User: The surface this nanobody covers takes in a helix near the target's N terminus, part of another helix, and nearby strand and loop residues. The target is an NlpC/P60 domain-containing protein from Sphingomonadales.

Target: MSGDRIAAAAADLIGARFKLNGRDPQTGLDCVGVVLAALAVTGRTAPPLPPYSMRRTQLTPFDRLATGQGLRAVDGRSEAGDVLVFRTGPAQWHAAIALPCGQIVHAHAALRRVVGSPVPPDWTIVRHWRL

Starting nanobody: QVQLVESGGGSVQAGGSLRLSCAASGTISSIKFMGWFRQAPGKEREGVAALWPPFNKAYYADSVKGRFTVSLDNAKNTVYLQMNSLKPEDTALYYCAALLKIEASDSIFAGYQYWGQGTQVTVSA

Folding the sequences together gives this model.
């Protein structure tokens, strides 16, 4: 049940501006910012993350953040409100919130906005978290 | 502002069926969830069914699961509650409700802001 509230909160972020390392829907969000803003509906607050670049070679800080938020790793089909981390290219990772019907909410750097869309076919899930 | 008008209540013998309707008007594009609730005499109001309209995803209380079905007619902005295999314990005043602002909650049935007037359902043994 909380997953559907997380997903609905994420959907409300669609249209917010993209900002690398952004954490405030009013000034901009990046992909981690979308996840954190959606989880905030459950009363959770995240510690600050160090600034990061668009390109990363490891997921350890994000894994630590996810477990610190009380998320657990899961297998199988995504459910609304799940946190998905994709590999999108060499050393390129992207986080999103699952919506029903195979869609996601994520911050799109090229479009400079948070969007809802199907998962691109060339993206591979490398982490699957659930509250 | 959202206005909700229920209809379809009535009396039925146990095992029977009824279909409730909830017509929504006003700023309906702002609705995030629609819900059906009920209150029996001397009891607290409880959630029965909910719908997440963009995805037509339905949620049910355990007590009605498999017997009740919620659905949406987008063209009419009307939510229905089909109630089958009715039992005397389903007797209650049934309310339609809308949730516009999402807040922290572990229940799909929490935080509804706009309410209809209610329609009575009575199930006799």
């Amino acid at each position: 049940m909380s997953g559907d509230r997380i997903a609905a909160a994420a959907a409300d972020l669609i249209g917010a501006r993209f900002k690398l390392n952004g954490r405030d829907p009013q000034t901009g969000l990046d992909c981690v910012g979308v996840v954190l803003a959606a989880l905030a509906v459950t009363g959770r607050t995240a510690p600050p993350l160090p600034p990061y670049s668009m390109r990363r070679t490891q997921l350890t800080p994000f894994d630590r953040l996810a477990t610190g938020q009380g998320l657990r790793a899961v297998d199988g089909r995504s459910e609304a409100g799940d946190v998905l981390v994709f590999r999108t290219g060499p050393a390129q990772w992207h986080a999103a919130i699952a919506l029903p019907c195979g869609q996601i909410v994520h911050a799109h750097a090229a479009l400079r906005r948070v969007v809802g869309s199907p998962v691109p076919p060339d993206w591979t899930i490398v982490r699957h978290w659930r509250l | 502002q959202v206005q909700l008008v229920e209809s379809g209540g009535g009396s039925v013998q146990a095992g029977g069926s009824l279909r409730l309707s909830c017509a929504a008007s006003g700023t309906i594009s702002s609705i995030k969830f629609m819900g059906w609730f009920r209150q029996a005499p001397g009891k607290e109001r409880e959630g029965v069914a909910a719908l997440w309209p963009p995805f037509n995803k339905a949620y049910y209380a355990d007590s009605v699961k498999g017997r009740f079905t919620v659905s949406l007619d987008n063209a009419k902005n009307t939510v229905y509650l089909q109630m089958n295999s009715l039992k005397p314990e389903d007797t209650a005043l049934y309310y339609c409700a809308a949730l516009l602002k999402i807040e922290a909650s572990d229940s799909i049935f929490a935080g509804y802001q706009y309410w209809g007037q209610g329609t009575q359902v009575t199930v006799s043994a």

How should I read the trials?

Advisor: All structures and outcomes are computed, and none is confirmed by experiment. Each change is made to the reference, the best design so far, and judged against it. Numbering runs sequentially along each chain, without an antibody scheme.

User: The starting design has no reliable pose, so the contacts of its CDR2 Phe55 are unknown. Does F55N enhance binding?

Advisor: No, predicted binding is diminished. The variant cannot be placed reliably either, so contacts offer no explanation.

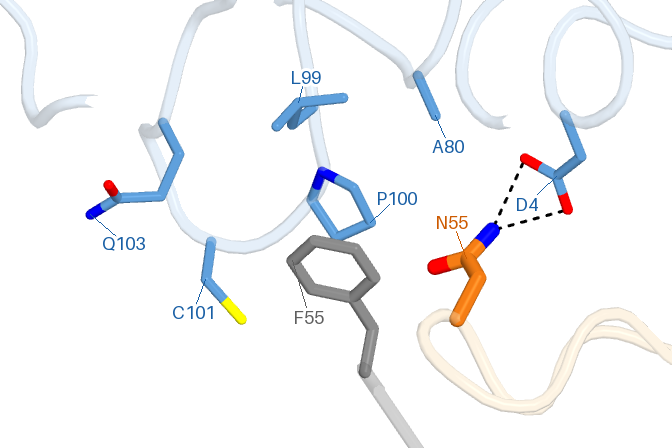
F55N is shown with the old side chain gray, the new one orange, and target residues including Asp4, Leu99 and Pro100 blue. The close-ups each come from a single predicted structure, whose polar contacts are dashed; only those that persist from model to model count as bonds in the text.

User: Tyr112 in CDR3 also has no known partners. Is Y112P harmful or helpful?

Advisor: Harmful, by prediction, and the pose stays uncertain. Proline may constrain the loop unfavorably, but that is conjecture.

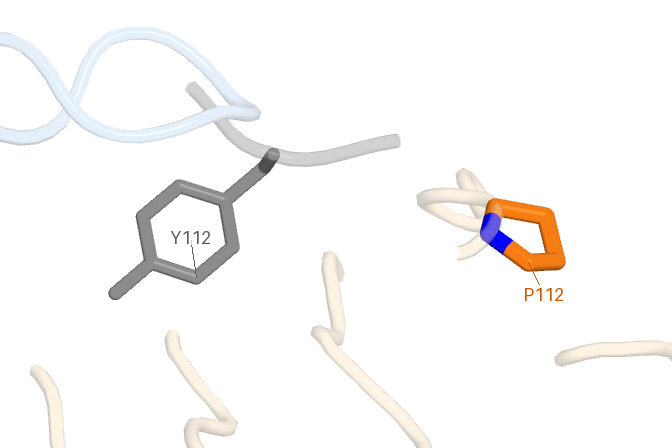
Y112P is shown with the old binder laid onto the new pose and no target residue nearby.

User: Ile28 in CDR1 is likewise unplaced. Does I28T bind worse than the reference?

Advisor: No, it is predicted to bind better and becomes the reference. A pose now emerges, but Thr28 makes no consistent contact with the target, so the benefit may be indirect.

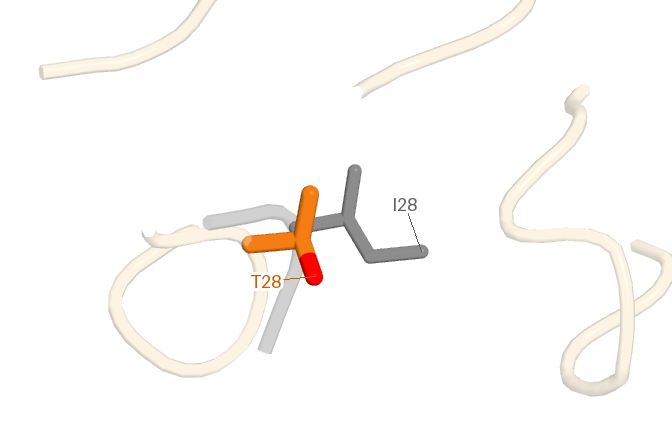
I28T is shown with no target residue close enough to draw.

User: Tyr59 in CDR2 rests against target Asp4 and hydrogen-bonds to it. What should I expect from Y59F?

Advisor: Expect weaker binding, likely. The pose becomes uncertain. Phenylalanine keeps the ring but lacks the hydroxyl, which suggests that the hydrogen bond matters.

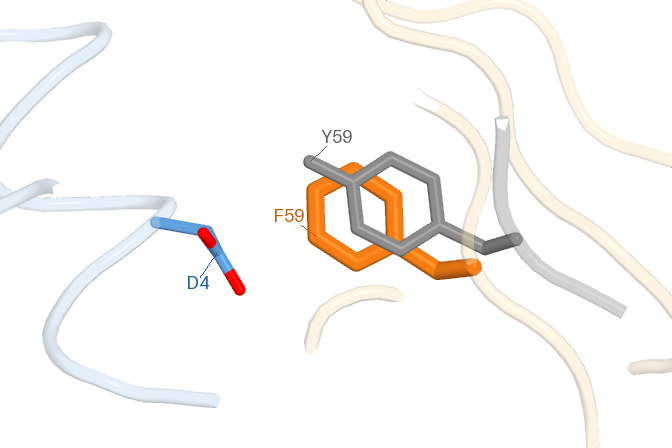
Y59F is shown beside target Asp4.

User: In the reference, Phe55 lies against target Leu99 and Pro100. Does F55L enhance binding?

Advisor: No, predicted binding is greatly diminished, with no dependable pose. Since asparagine also fares worse, this nonpolar patch seems to favor a broad aromatic ring.

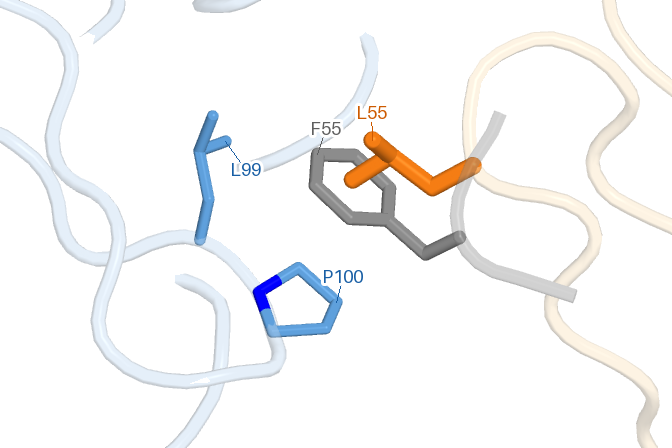
F55L is shown beside target Leu99 and Pro100.

User: Ala104 in CDR3 touches target Thr42 and shares a backbone-to-backbone hydrogen bond with target Val41. Is A104W harmful or helpful?

Advisor: Helpful, by prediction, and it is carried forward. The hydrogen bond goes, but tryptophan contacts target Arg5, Ile6, Val41, Thr42 and Leu131. Its large ring probably covers surface that alanine cannot reach.

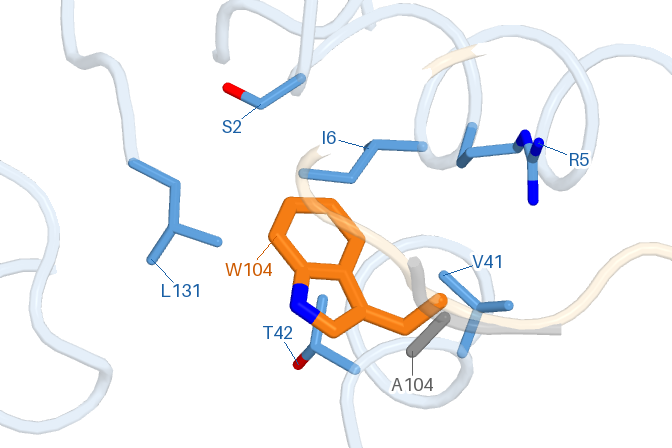
A104W is shown among target Arg5, Ile6, Val41, Thr42 and Leu131.

User: Glu103 in CDR3 hydrogen-bonds through its backbone to target Arg5. Does E103Y bind worse than the reference?

Advisor: No, modelled binding is about equivalent, and the reference stays. Tyrosine keeps the bond, as one might expect of a backbone contact. Elsewhere, binder Phe33 gains contact with Arg5 while binder Ser107 loses its bond to it, and these may offset each other.

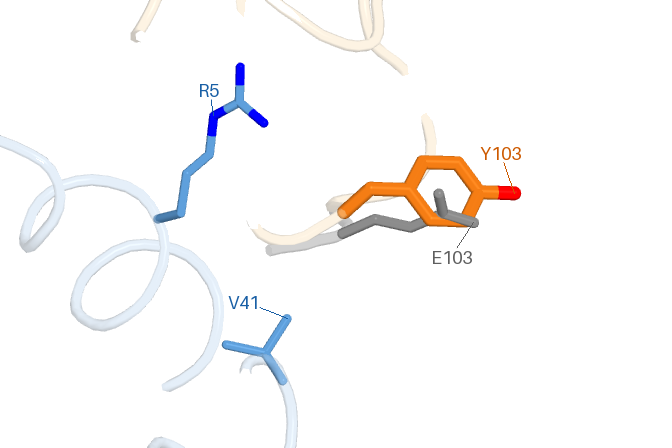
E103Y is shown beside target Arg5 and Val41.

User: Trp52 in CDR2 sits against target Ala7, Ala8 and Pro100. What would you expect from W52L?

Advisor: Expect much weaker binding. No reliable pose remains, probably because leucine is too small to bridge the helix alanines and the strand proline.

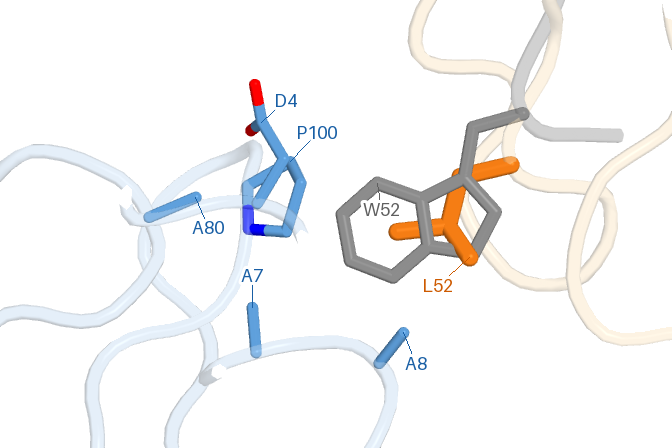
W52L is shown near target Asp4, Ala7, Ala8, Ala80 and Pro100.

User: Binder Trp104 spans target Arg5, Ile6, Val41, Thr42 and Leu131. Does W104Q enhance binding?

Advisor: No, computed binding falls sharply and the placement becomes uncertain. A flexible, polar glutamine presumably cannot replace the ring on this largely nonpolar surface.

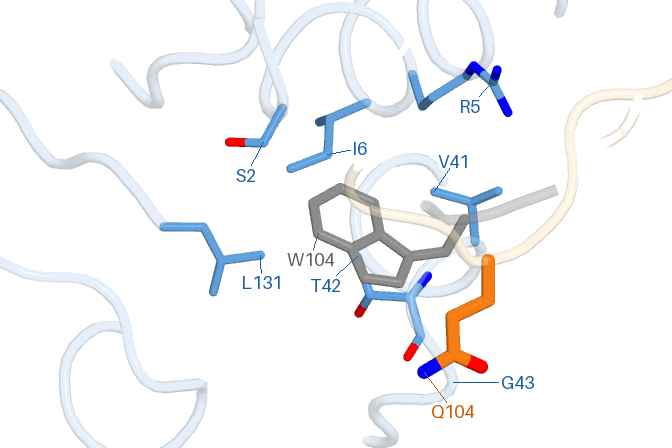
W104Q is laid onto the earlier pose, near target Arg5, Ile6, Val41, Thr42 and Leu131.

User: Phe33 in CDR1 contacts target Ala8. Is F33Y harmful or helpful?

Advisor: Very harmful, by prediction. Tyrosine keeps that contact and adds a hydrogen bond to the backbone of target Asp4, so the contacts do not explain the loss. Burying the hydroxyl may cost more than the bond returns.

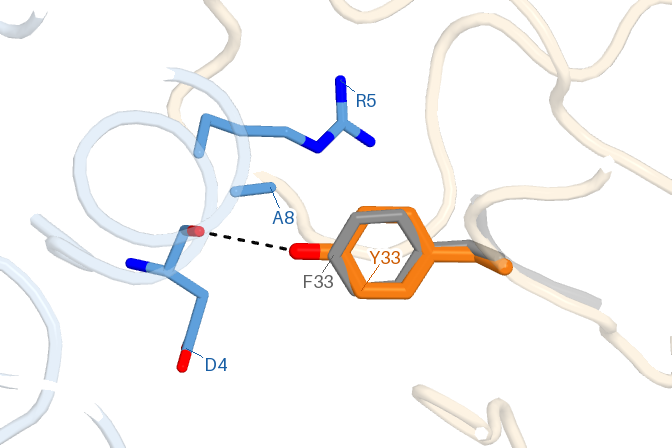
F33Y is shown beside target Asp4, Arg5 and Ala8.

User: In CDR3, Ile102 touches target Arg5 and Ala8, and the Ala110 backbone bonds to that arginine. Do I102L and A110G together make binding worse?

Advisor: No, predicted binding is better, and both join the reference. Leu102 meets target Ala8, Ala9 and Val41, Gly110 keeps the backbone bond, and binder Ile108 gains contact with target Asp4. Leucine's shape or glycine's flexibility could help, but neither can be credited alone.

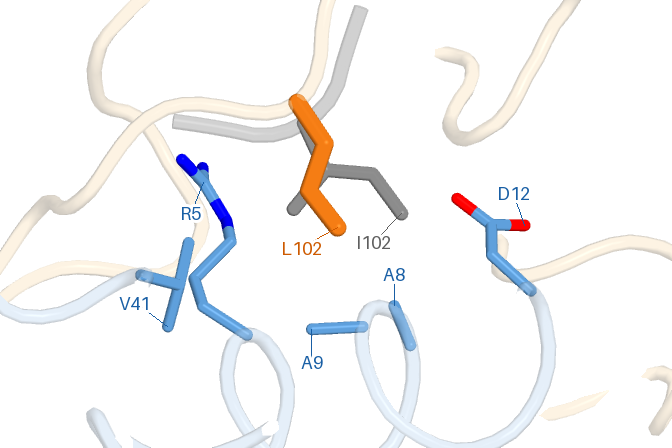
I102L is shown among target Arg5, Ala8, Ala9, Asp12 and Val41.

User: Ser107 in CDR3 also bonds to target Arg5 through its backbone. What should I expect from S107R?

Advisor: Expect far weaker binding, with no trustworthy pose. A long, positive side chain might disturb the loop or repel Arg5.

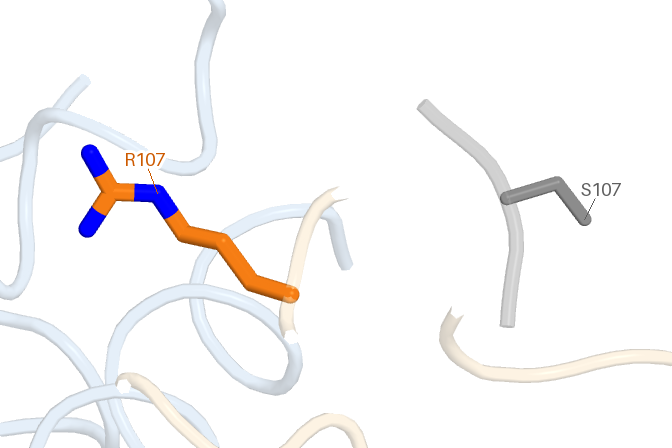
S107R is laid onto the earlier pose, with no target residue close enough to draw.

User: Binder Trp104 now reaches target Ser2 as well as its earlier partners. Does W104A enhance binding here?

Advisor: No, predicted binding is greatly diminished. Alanine only grazes target Val41, which supports the idea that this position needs tryptophan's breadth.

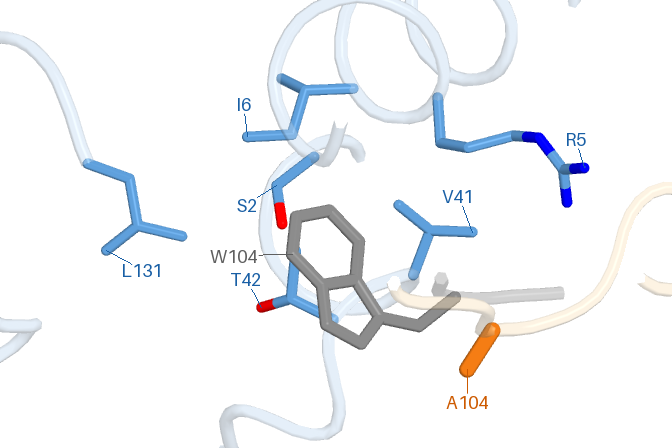
W104A is shown among target Ser2, Arg5, Ile6, Val41, Thr42 and Leu131.

User: Binder Phe33 still rests on target Ala8. Is F33Y harmful or helpful in the current reference?

Advisor: Again it is predicted to be very harmful, this time leaving no reliable pose. The hydroxyl seems poorly tolerated in both backgrounds.

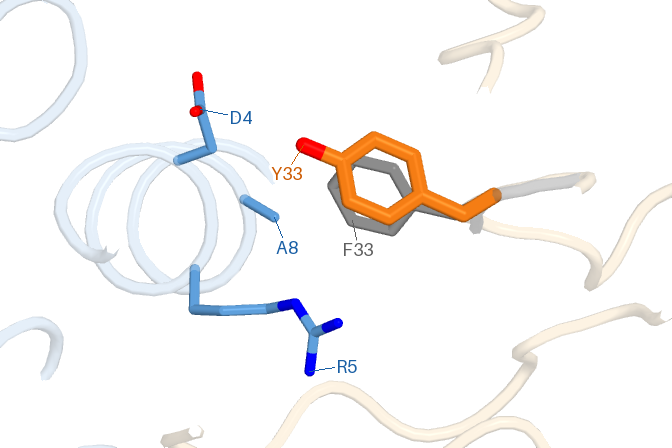
F33Y is laid onto the earlier pose, beside target Asp4, Arg5 and Ala8.

User: Phe109 in CDR3 just brushes target Arg5. Does F109D bind worse than the reference?

Advisor: Yes, modelled binding is far worse, and the pose is uncertain. So slight a contact hardly explains this. The ring may instead support the loop's shape in a way that charged aspartate cannot.

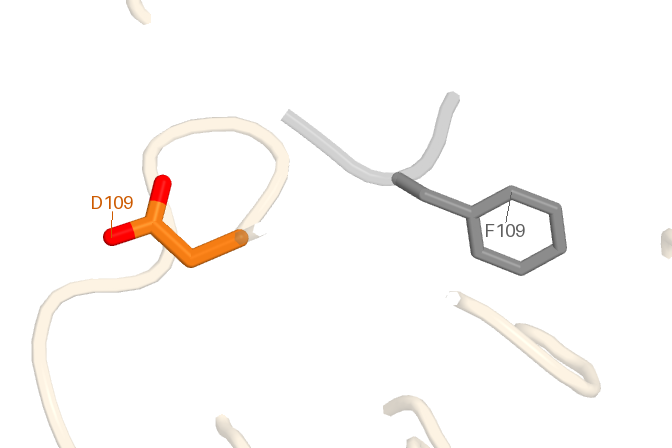
F109D is laid onto the earlier pose, with no target residue close enough to draw.

User: Pro54 in CDR2 has no lasting contact with the target. What would you expect from P54K?

Advisor: Expect stronger binding, probably, and the change is kept. Lys54 lies against target Ala11, while binder Ile108 loses its contact with target Asp4. Lysine shows no salt bridge, so the gain may come from its long carbon chain or a freer backbone.

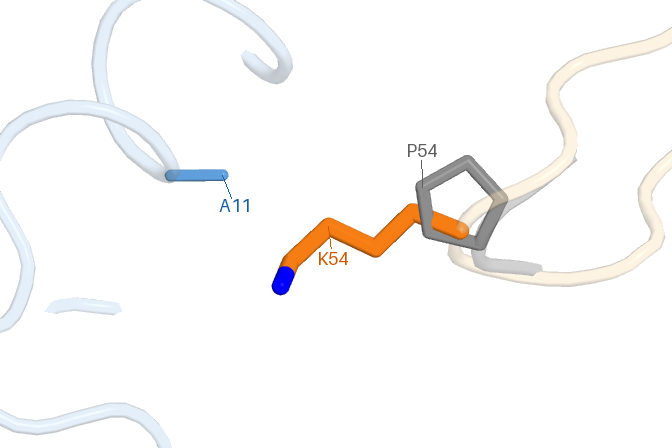
P54K is shown beside target Ala11.

User: Which design comes out best overall?

Advisor: The one carrying I28T, P54K, I102L, A104W and A110G. Its predicted binding is far better than that of the start, and its interface is modelled with confidence.

Final nanobody: QVQLVESGGGSVQAGGSLRLSCAASGTTSSIKFMGWFRQAPGKEREGVAALWPKFNKAYYADSVKGRFTVSLDNAKNTVYLQMNSLKPEDTALYYCAALLKLEWSDSIFGGYQYWGQGTQVTVSA

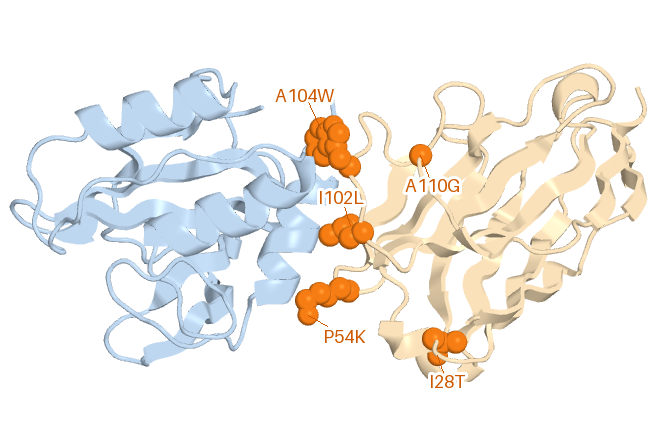
The final complex is shown with the target pale blue, the binder pale orange, and side chains that differ from the start as orange spheres.

User: What does this target want from a binder?

Advisor: The predictions favor aromatic rings on its nonpolar patches: binder Trp104 over target Ile6, Val41 and Leu131, Trp52 across target Ala7, Ala8 and Pro100, Phe55 on target Leu99 and Pro100, and Phe33 on target Ala8. They also favor Thr28, Lys54 and the pair Leu102 and Gly110 in the binder.

Polar contacts complete the modelled interface. Target Arg5 bonds to the CDR3 backbone at positions 103, 107, 108 and 110. Target Asp4 takes a hydrogen bond from binder Tyr59 and a salt bridge from binder Lys57, and target Asp12 pairs with binder Lys32, though no trial probes those two lysines.

In the binder, the predictions argue against replacing the rings at 52, 55 and 104 with smaller side chains, adding a hydroxyl at 33, or removing the one at 59. They also disfavor arginine at 107, aspartate at 109 and proline at 112, possibly because CDR3 must hold its shape to present its backbone to the target.